Shaping a nanobody against a prolyl isomerase

Our target is a peptidyl-prolyl cis-trans isomerase from Pseudobacteriovorax antillogorgiicola, an enzyme of the class that speeds rotation about the peptide bond preceding proline.

The target sequence is: MIVAGKIVSIAYQVRSEDGQVIDASSHEDPWVFTHGDGQMVKGVERALLGHEVGDKLDLVLAPEDAYGERDPDLTSYVSKTQFSQIDLLEPGTPVFTDVDDQRVLVTVKEVKEDKVLLDMNHPLAGQTLQFSVEVLSVREPSK

The starting binder, a nanobody, is: QVQLQESGGGLVQPGGSLRLSCAASGTDRTIYAMGWYRQAPGKERELVASIRVVRGIKYAESVEGRFTISRDNVKNTLYLQMNSLKPEDTAMYYCRDEVTESWGQGTQVTVSS

Folding the sequences together gives this model.
Amino acid sequence: MIVAGKIVSIAYQVRSEDGQVIDASSHEDPWVFTHGDGQMVKGVERALLGHEVGDKLDLVLAPEDAYGERDPDLTSYVSKTQFSQIDLLEPGTPVFTDVDDQRVLVTVKEVKEDKVLLDMNHPLAGQTLQFSVEVLSVREPSK
Amino acid sequence: QVQLQESGGGLVQPGGSLRLSCAASGTDRTIYAMGWYRQAPGKERELVASIRVVRGIKYAESVEGRFTISRDNVKNTLYLQMNSLKPEDTAMYYCRDEVTESWGQGTQVTVSS
Repeated sequence: MIVAGKIVSIAYQVRSEDGQVIDASSHEDPWVFTHGDGQMVKGVERALLGHEVGDKLDLVLAPEDAYGERDPDLTSYVSKTQFSQIDLLEPGTPVFTDVDDQRVLVTVKEVKEDKVLLDMNHPLAGQTLQFSVEVLSVREPSK
Repeated sequence: QVQLQESGGGLVQPGGSLRLSCAASGTDRTIYAMGWYRQAPGKERELVASIRVVRGIKYAESVEGRFTISRDNVKNTLYLQMNSLKPEDTAMYYCRDEVTESWGQGTQVTVSS
């Protein structure tokens, strides 16, 4: 049974509101997390409480329970020199950039002469997401 | 249909490095979830590393600290930088689009003295 502190492994599929599949993970690459460690999507973690191996959940998660509301002012300029193929950049293009030594996926908002304005929101911010989840294993943390 | 083409495999000595590439074509869709898998002779296919918008980057324990998965900033091109290679890293390496479950043809990595 899933309670705080258990190590949980899930298979999942994530869809946008219009049904487009964004990601899916089978038994070959399950999502493993410790319940309560903050690595799992909030709405999924909450819904998993009390569930057991073999349980399947279908969830519709509003932004506050997924990747948050979009902040239209959360933007940053970066130099065009950070991109290997700048001629492919256009508004809406997903790109990776480094923030605090972590590589994050963000979106091009505007391309200017010498710089690119990035939308620094998580690509899924502001979206209602459909999660299909299957509990694959539940185990005690190792010491 | 998405088509995946791996390259960069070869024969290398223990302790050496290789960089694998996987180019995706045949789709205008941004591919948000991709992975590298490998299969050694007589063994089951195993995950090496994945990069996914929903949860970030994951490595198999056996390669963590030695391998680095990354993507081109703009294109649907996936990379695997393999450092400090060991004979047990010898395998056919495949990239995968995790959404469509499409596989490339594979590229052979052989680590031998």

The site spans several strands and loops of the target. It includes acidic residues (Asp23, Glu28, Asp29), aromatic rings (Tyr12, Trp31, Phe96) and aliphatic side chains (Val21, Ile22, Leu105, Leu124). Residues are numbered sequentially along each chain, without an antibody numbering scheme. All structures and outcomes here are computed predictions, and real binding may differ.

Each step mutates the incumbent, meaning the best design so far, and is compared with it. Mutations are always in the binder.

We begin with Arg52Ala, which our model suggests greatly hinders recognition of the target. Arg52, in the binder's CDR2 loop, forms salt bridges with the target's Asp23 and Asp29 and a hydrogen bond to the backbone of Ala24. Alanine has neither the reach nor the charge, and only grazes the target's Asp23 and Leu105. The binder shifts, and new backbone hydrogen bonds from its Val53 and Val54 to Asp23 apparently cannot compensate. We keep the starting design.

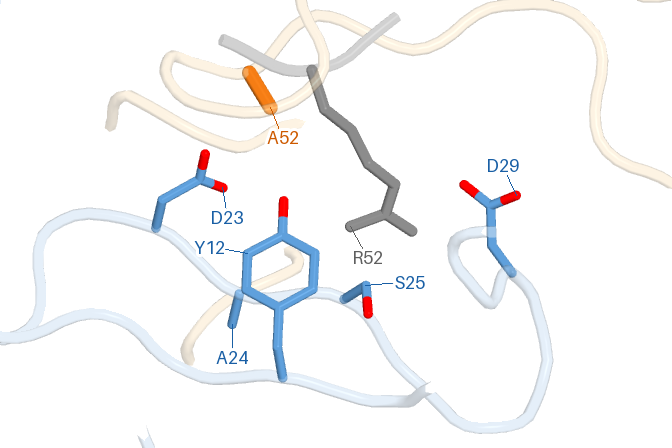
Arg52Ala beside the target's Asp23, Ala24 and Asp29, with the old side chain in gray, the new one in orange and target residues in blue. Throughout, dashed lines are the polar contacts of just the one model drawn; a bond that most other predictions lack is treated as absent in the text.

Where Arg52Gln and Val99Asp are made together, predicted affinity falls steeply, and the binder cannot be placed reliably. Glutamine can donate hydrogen bonds but cannot form arginine's salt bridges. Val99, in CDR3, lies against the target's Val21 and Asp23, so an aspartate there could bring like charges together. Either mutation may contribute, and neither is kept.

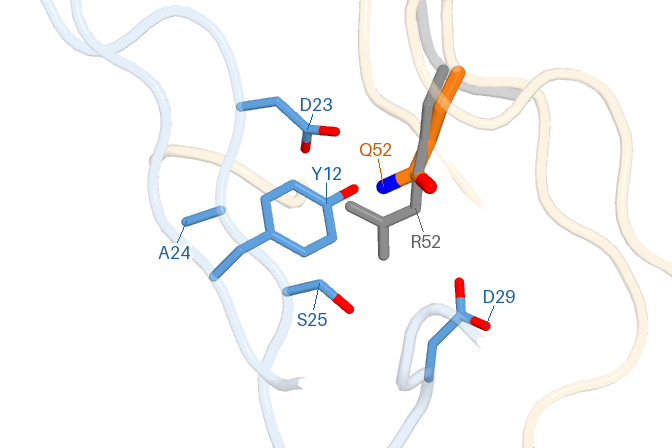
Arg52Gln, with the variant laid onto the earlier design's pose, near the target's Asp23, Ala24 and Asp29.

After Lys58Leu, modelled binding deteriorates. Lys58 of CDR2 forms a salt bridge with the target's Asp29, whereas leucine finds no lasting contact. Although other binder residues also engage this aspartate, the lysine's charge seems to count, and it stays.

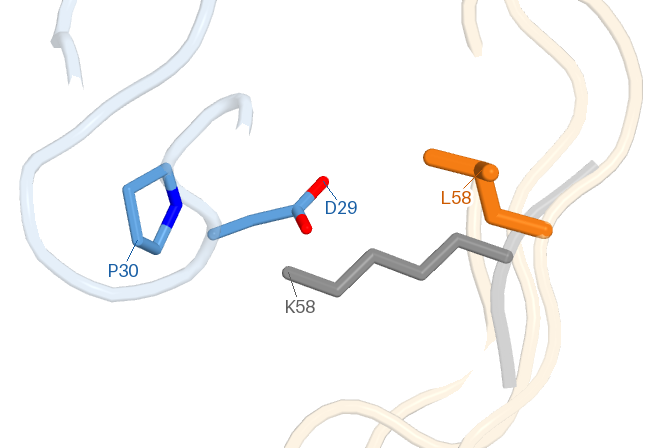
Lys58Leu near the target's Asp29 and Pro30.

Next we look at Val54Tyr with Arg55Leu, and the prediction is sharply reduced binding, with no dependable placement. In the incumbent's CDR2, Val54 nestles among the target's Tyr12, Val14, Asp23 and Trp31, while its backbone hydrogen-bonds to Tyr67. Arg55 rests against Tyr12 and Trp31, forms a salt bridge with Asp29 and hydrogen-bonds to the backbone of Asp29 and Pro30. Tyrosine may be too bulky for the valine's niche, and leucine cannot make arginine's polar bonds. We cannot separate these effects, and both mutations are dropped.

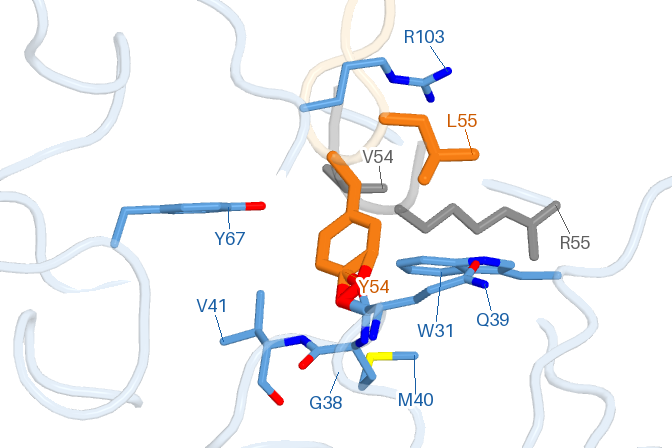
Val54Tyr and Arg55Leu, with target residues including Trp31, Val41 and Tyr67.

In simulations of the complex, the variant with Arg52Ser and Val54Arg binds far less favorably than the incumbent, and its position is uncertain. Serine is too short and too neutral to replace the bridges to the target's aspartates. The pair preserves net charge, but the new arginine would fall in a largely hydrophobic niche. We infer that where a charge sits matters, and the incumbent stands.

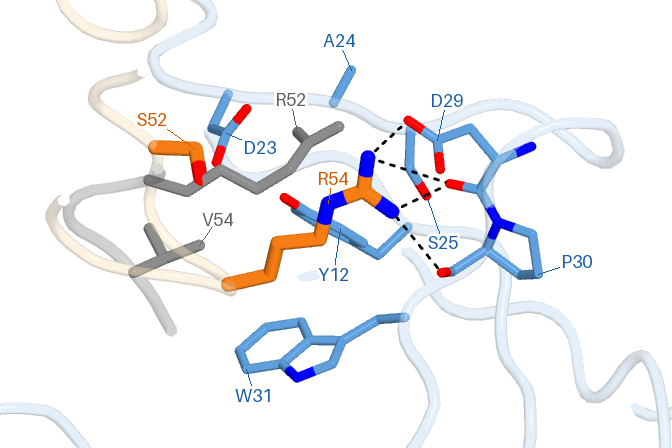
Arg52Ser and Val54Arg, with the target's Tyr12, Asp23, Asp29 and Trp31.

For predicted binding, Ser50Gly is about neutral. Ser50 of CDR2 hydrogen-bonds to the target's Asp29. Glycine makes no persistent contact, and the binder's Leu47 also loses touch with Asp29. Both interactions look dispensable here, a reminder that a visible hydrogen bond need not be worth much. With nothing gained, serine remains.

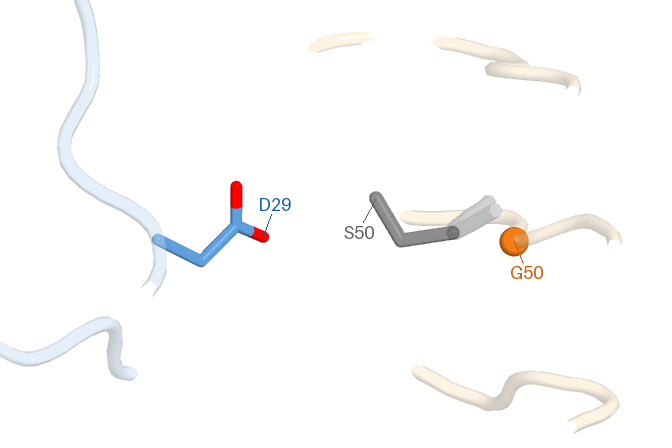
Ser50Gly beside the target's Asp29.

The model suggests that Arg55Asn hinders recognition. Asparagine still touches the target's Trp31, but gives up the contact with Tyr12, the salt bridge to Asp29 and the hydrogen bonds to the backbone of Asp29 and Pro30. The binder's Val53 also leaves the target's Pro123, although Val53 and Val54 gain backbone bonds to Asp23. Arginine stays, and probably suits this spot because it can lie along aromatic rings while reaching a carboxylate.

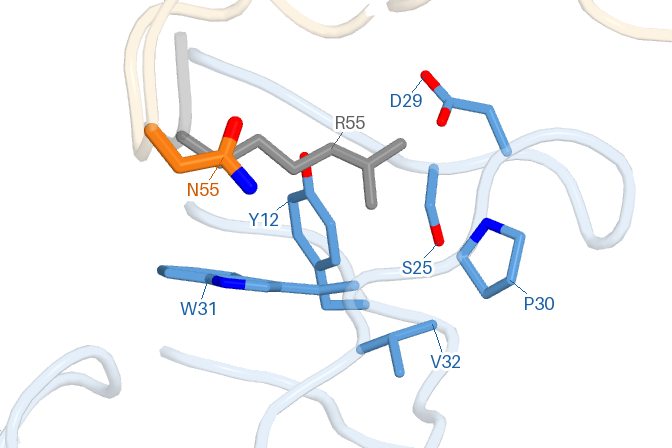
Arg55Asn, with the target's Tyr12, Asp29, Pro30 and Trp31.

With Tyr32Met and Arg52Met, computed affinity drops a long way and the binder shifts. Tyr32, in CDR1, covers the target's Ile22 and Leu105, whereas Met32 meets Pro94 instead. Met52 reaches the target's Asp23 and Ser25 but forms no salt bridge, which suggests that length alone does not replace arginine. Since position 32 changes too, the cause is uncertain, and the pair is set aside.

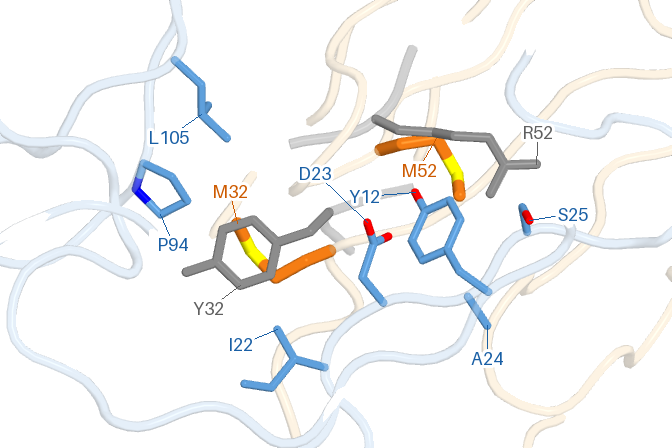
Tyr32Met and Arg52Met, with the target's Ile22, Asp23, Ser25, Pro94 and Leu105.

After Ser50His and Ile57Thr, both in CDR2, predicted binding improves. His50 keeps the hydrogen bond to the target's Asp29 and also rests against that residue. Neither isoleucine nor threonine at position 57 holds a contact with the target. Elsewhere, the binder's framework gains backbone hydrogen bonds, from Arg71 to the target's Arg103 and from Asn73 to Phe96, while its Val99 picks up Ile22. A snugger fit by histidine is plausible, but neither mutation is tested alone, so the credit belongs to the pair. This variant becomes the incumbent.

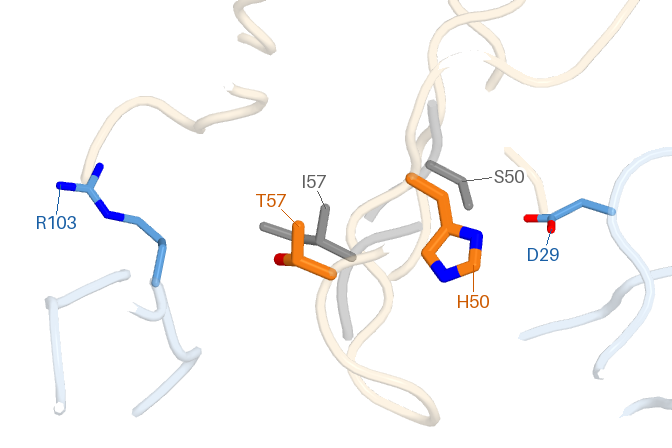
Ser50His and Ile57Thr, with the target's Asp29 and Arg103.

We turn to Tyr32Phe with Arg52Lys, for which the prediction is greatly reduced binding and no trustworthy arrangement of the complex. Phenylalanine keeps the ring that covers the target's Ile22 and Leu105, and lysine keeps the charge. Yet lysine's amine may be unable to span the partners of arginine's broad guanidinium group, which now include the target's Tyr12. The missing hydroxyl at position 32 could also matter. Neither mutation is carried forward.

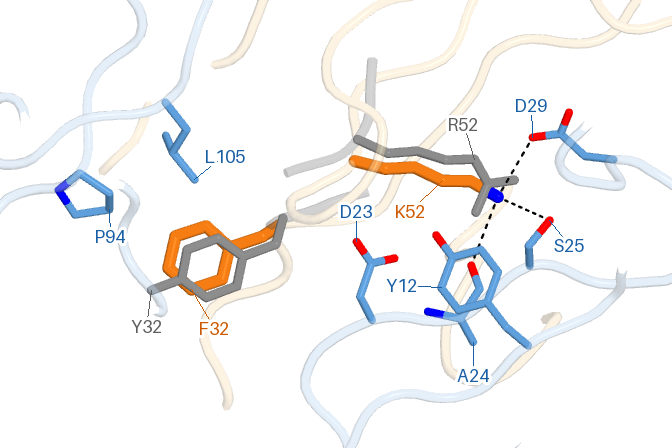
Tyr32Phe and Arg52Lys, with the target's Tyr12, Asp23, Asp29 and Leu105.

In simulations, the variant with Arg52Glu and Arg55His binds much less favorably than the incumbent and cannot be positioned with confidence. Glutamate would face the target's Asp23 and Asp29 with a like charge, while histidine is shorter than Arg55 and mostly uncharged. Both changes plausibly undo the pairing with these acids, so the arginines stay.

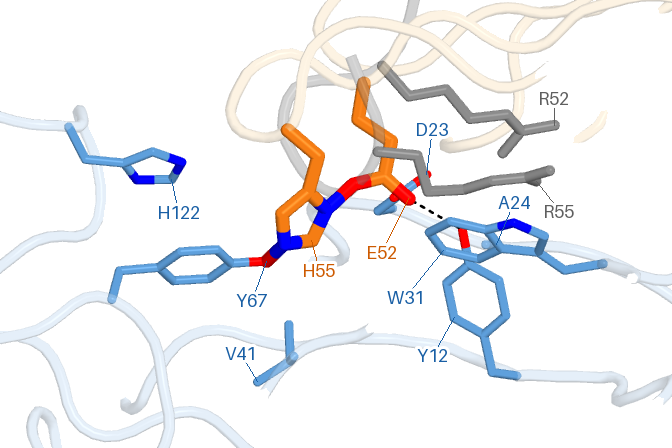
Arg52Glu and Arg55His, with target residues including Tyr12, Asp23 and Trp31.

For modelled binding, His50Tyr is detrimental. Tyrosine loses the hydrogen bond to the target's Asp29 and only brushes that residue. The binder's Leu47, Thr30 and Tyr32 also lose contact with the target's Asp29, Pro94 and Leu105, respectively. Since glycine is tolerated here in the starting design, the lost bond may matter less than a larger ring unsettling the fit. His50 is retained.

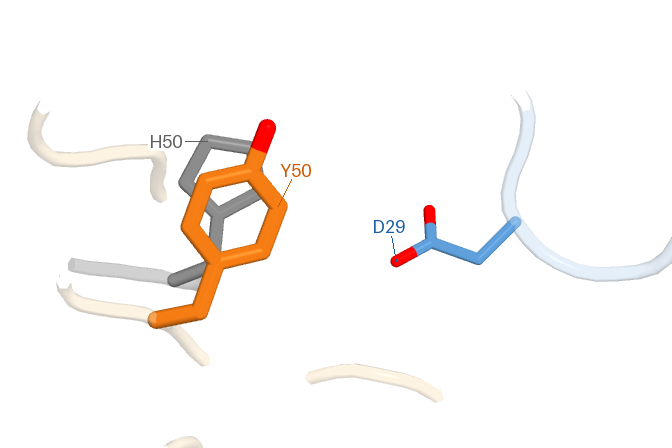
His50Tyr beside the target's Asp29.

Our model suggests that Arg52Glu alone severely hinders recognition, again leaving the binder's placement unresolved. The charge reversal is therefore enough without any change at position 55. The likely reason is that the salt bridges to the target's Asp23 and Asp29 give way to repulsion. The incumbent is unchanged.

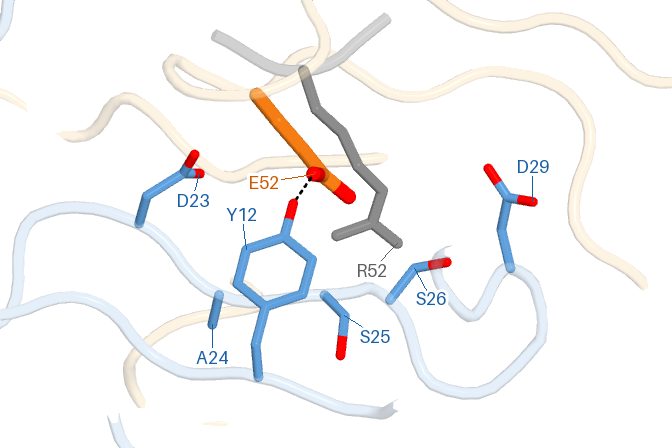
Arg52Glu near the target's Tyr12, Asp23, Ala24 and Asp29.

Where Thr30Ile and His50Lys are made, expected affinity slips. Thr30 of CDR1 sits against the target's Pro94, which isoleucine scarcely reaches. Lys50 does form a salt bridge with the target's Asp29, but the hydrogen bonds from the binder's Arg52 to Tyr12 and from its Asn73 to Phe96 disappear. A new salt bridge thus does not guarantee a better design, though we cannot tell which mutation is responsible. Both are discarded.

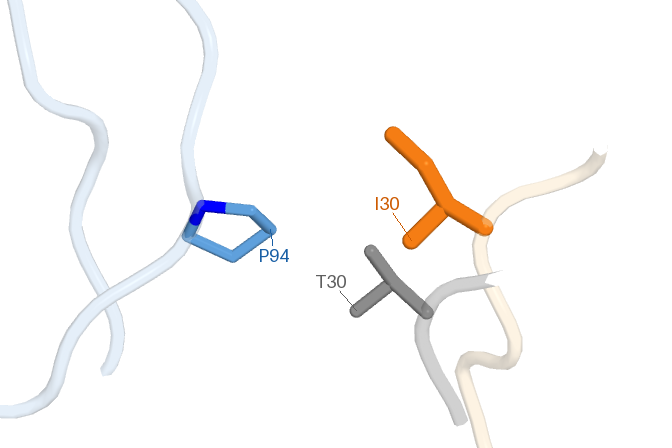
Thr30Ile beside the target's Pro94.

After Val99Ala, computed binding improves. Alanine keeps the contacts with the target's Val21 and Ile22 and releases Asp23. In the framework, the binder's Asn73 trades a hydrogen bond to the backbone of the target's Phe96 for bonds to the backbone of Gln82 and Ser84, and settles against Phe96. Local contacts do not explain the gain, but a smaller side chain may let the whole binder seat better. This variant is the new incumbent.

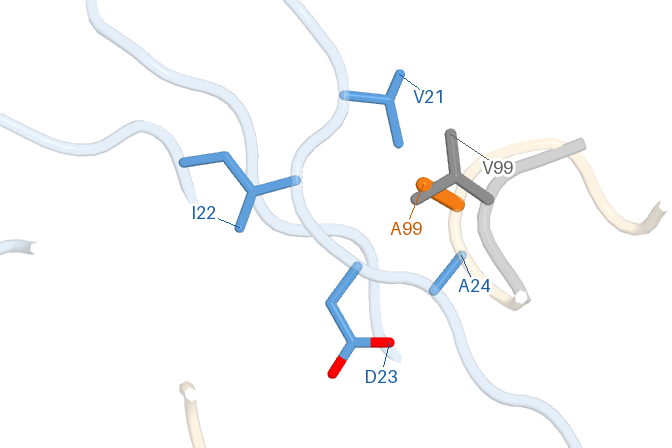
Val99Ala, with the target's Val21, Ile22 and Asp23.

We now look at Tyr32Asn, which is predicted to reduce binding. Asparagine still meets the target's Ile22 but no longer Leu105. The binder's Thr30 and Val53 lose contact with Pro94 and Leu105, respectively, and its Arg71 loses the bond to Arg103, although Arg52 gains packing against Asp23. A small polar side chain probably covers this hydrophobic patch poorly, and tyrosine stays.

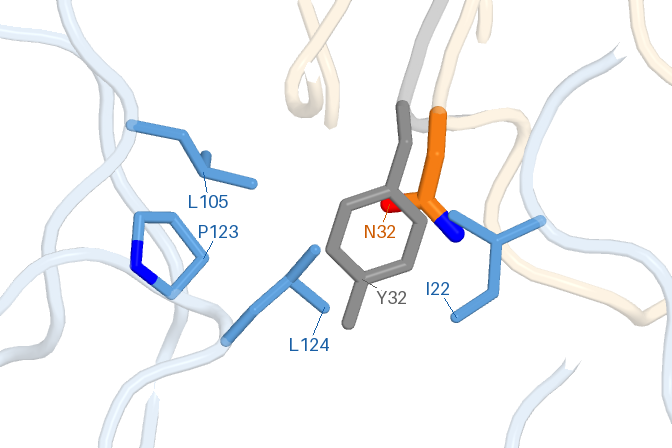
Tyr32Asn, with the target's Ile22, Leu105, Pro123 and Leu124.

The best design overall carries Ser50His, Ile57Thr and Val99Ala. It is predicted to bind far better than the starting nanobody, and its interface is modelled with confidence.

Its sequence is: QVQLQESGGGLVQPGGSLRLSCAASGTDRTIYAMGWYRQAPGKERELVAHIRVVRGTKYAESVEGRFTISRDNVKNTLYLQMNSLKPEDTAMYYCRDEATESWGQGTQVTVSS

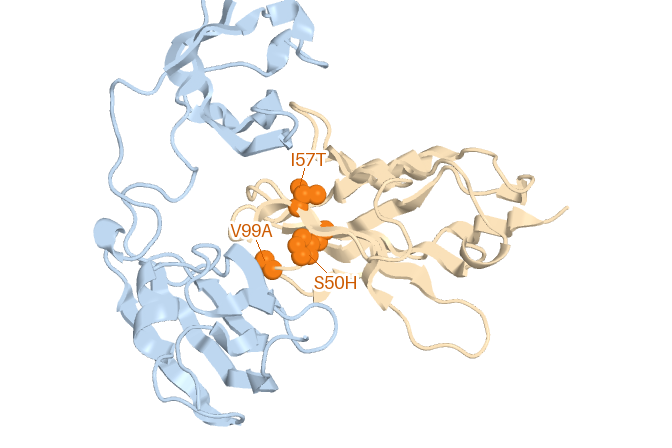
The whole final complex, with the target in pale blue, the binder in pale orange and the side chains that differ from the start as orange spheres.

What does this target want? Above all, the predictions favor arginine at binder position 52, bridging the target's Asp23 and Asp29, since every variant lacking it fares far worse. They also favor Arg55, against the target's Tyr12, Trp31 and Asp29, and Lys58, as a further partner for Asp29. Around this charged core they favor tyrosine at 32 over the target's Ile22 and Leu105, a small alanine at 99, and histidine at 50 together with threonine at 57. The binder's Val54 fills a hydrophobic niche, though it is never mutated alone.

The predictions argue against removing or reversing those positive charges, against a tyrosine at 50, and against a small polar residue at 32. Even substitutions that keep or add a positive charge fare worse in the pairs tried, so a side chain's shape and placement deserve as much attention as its charge.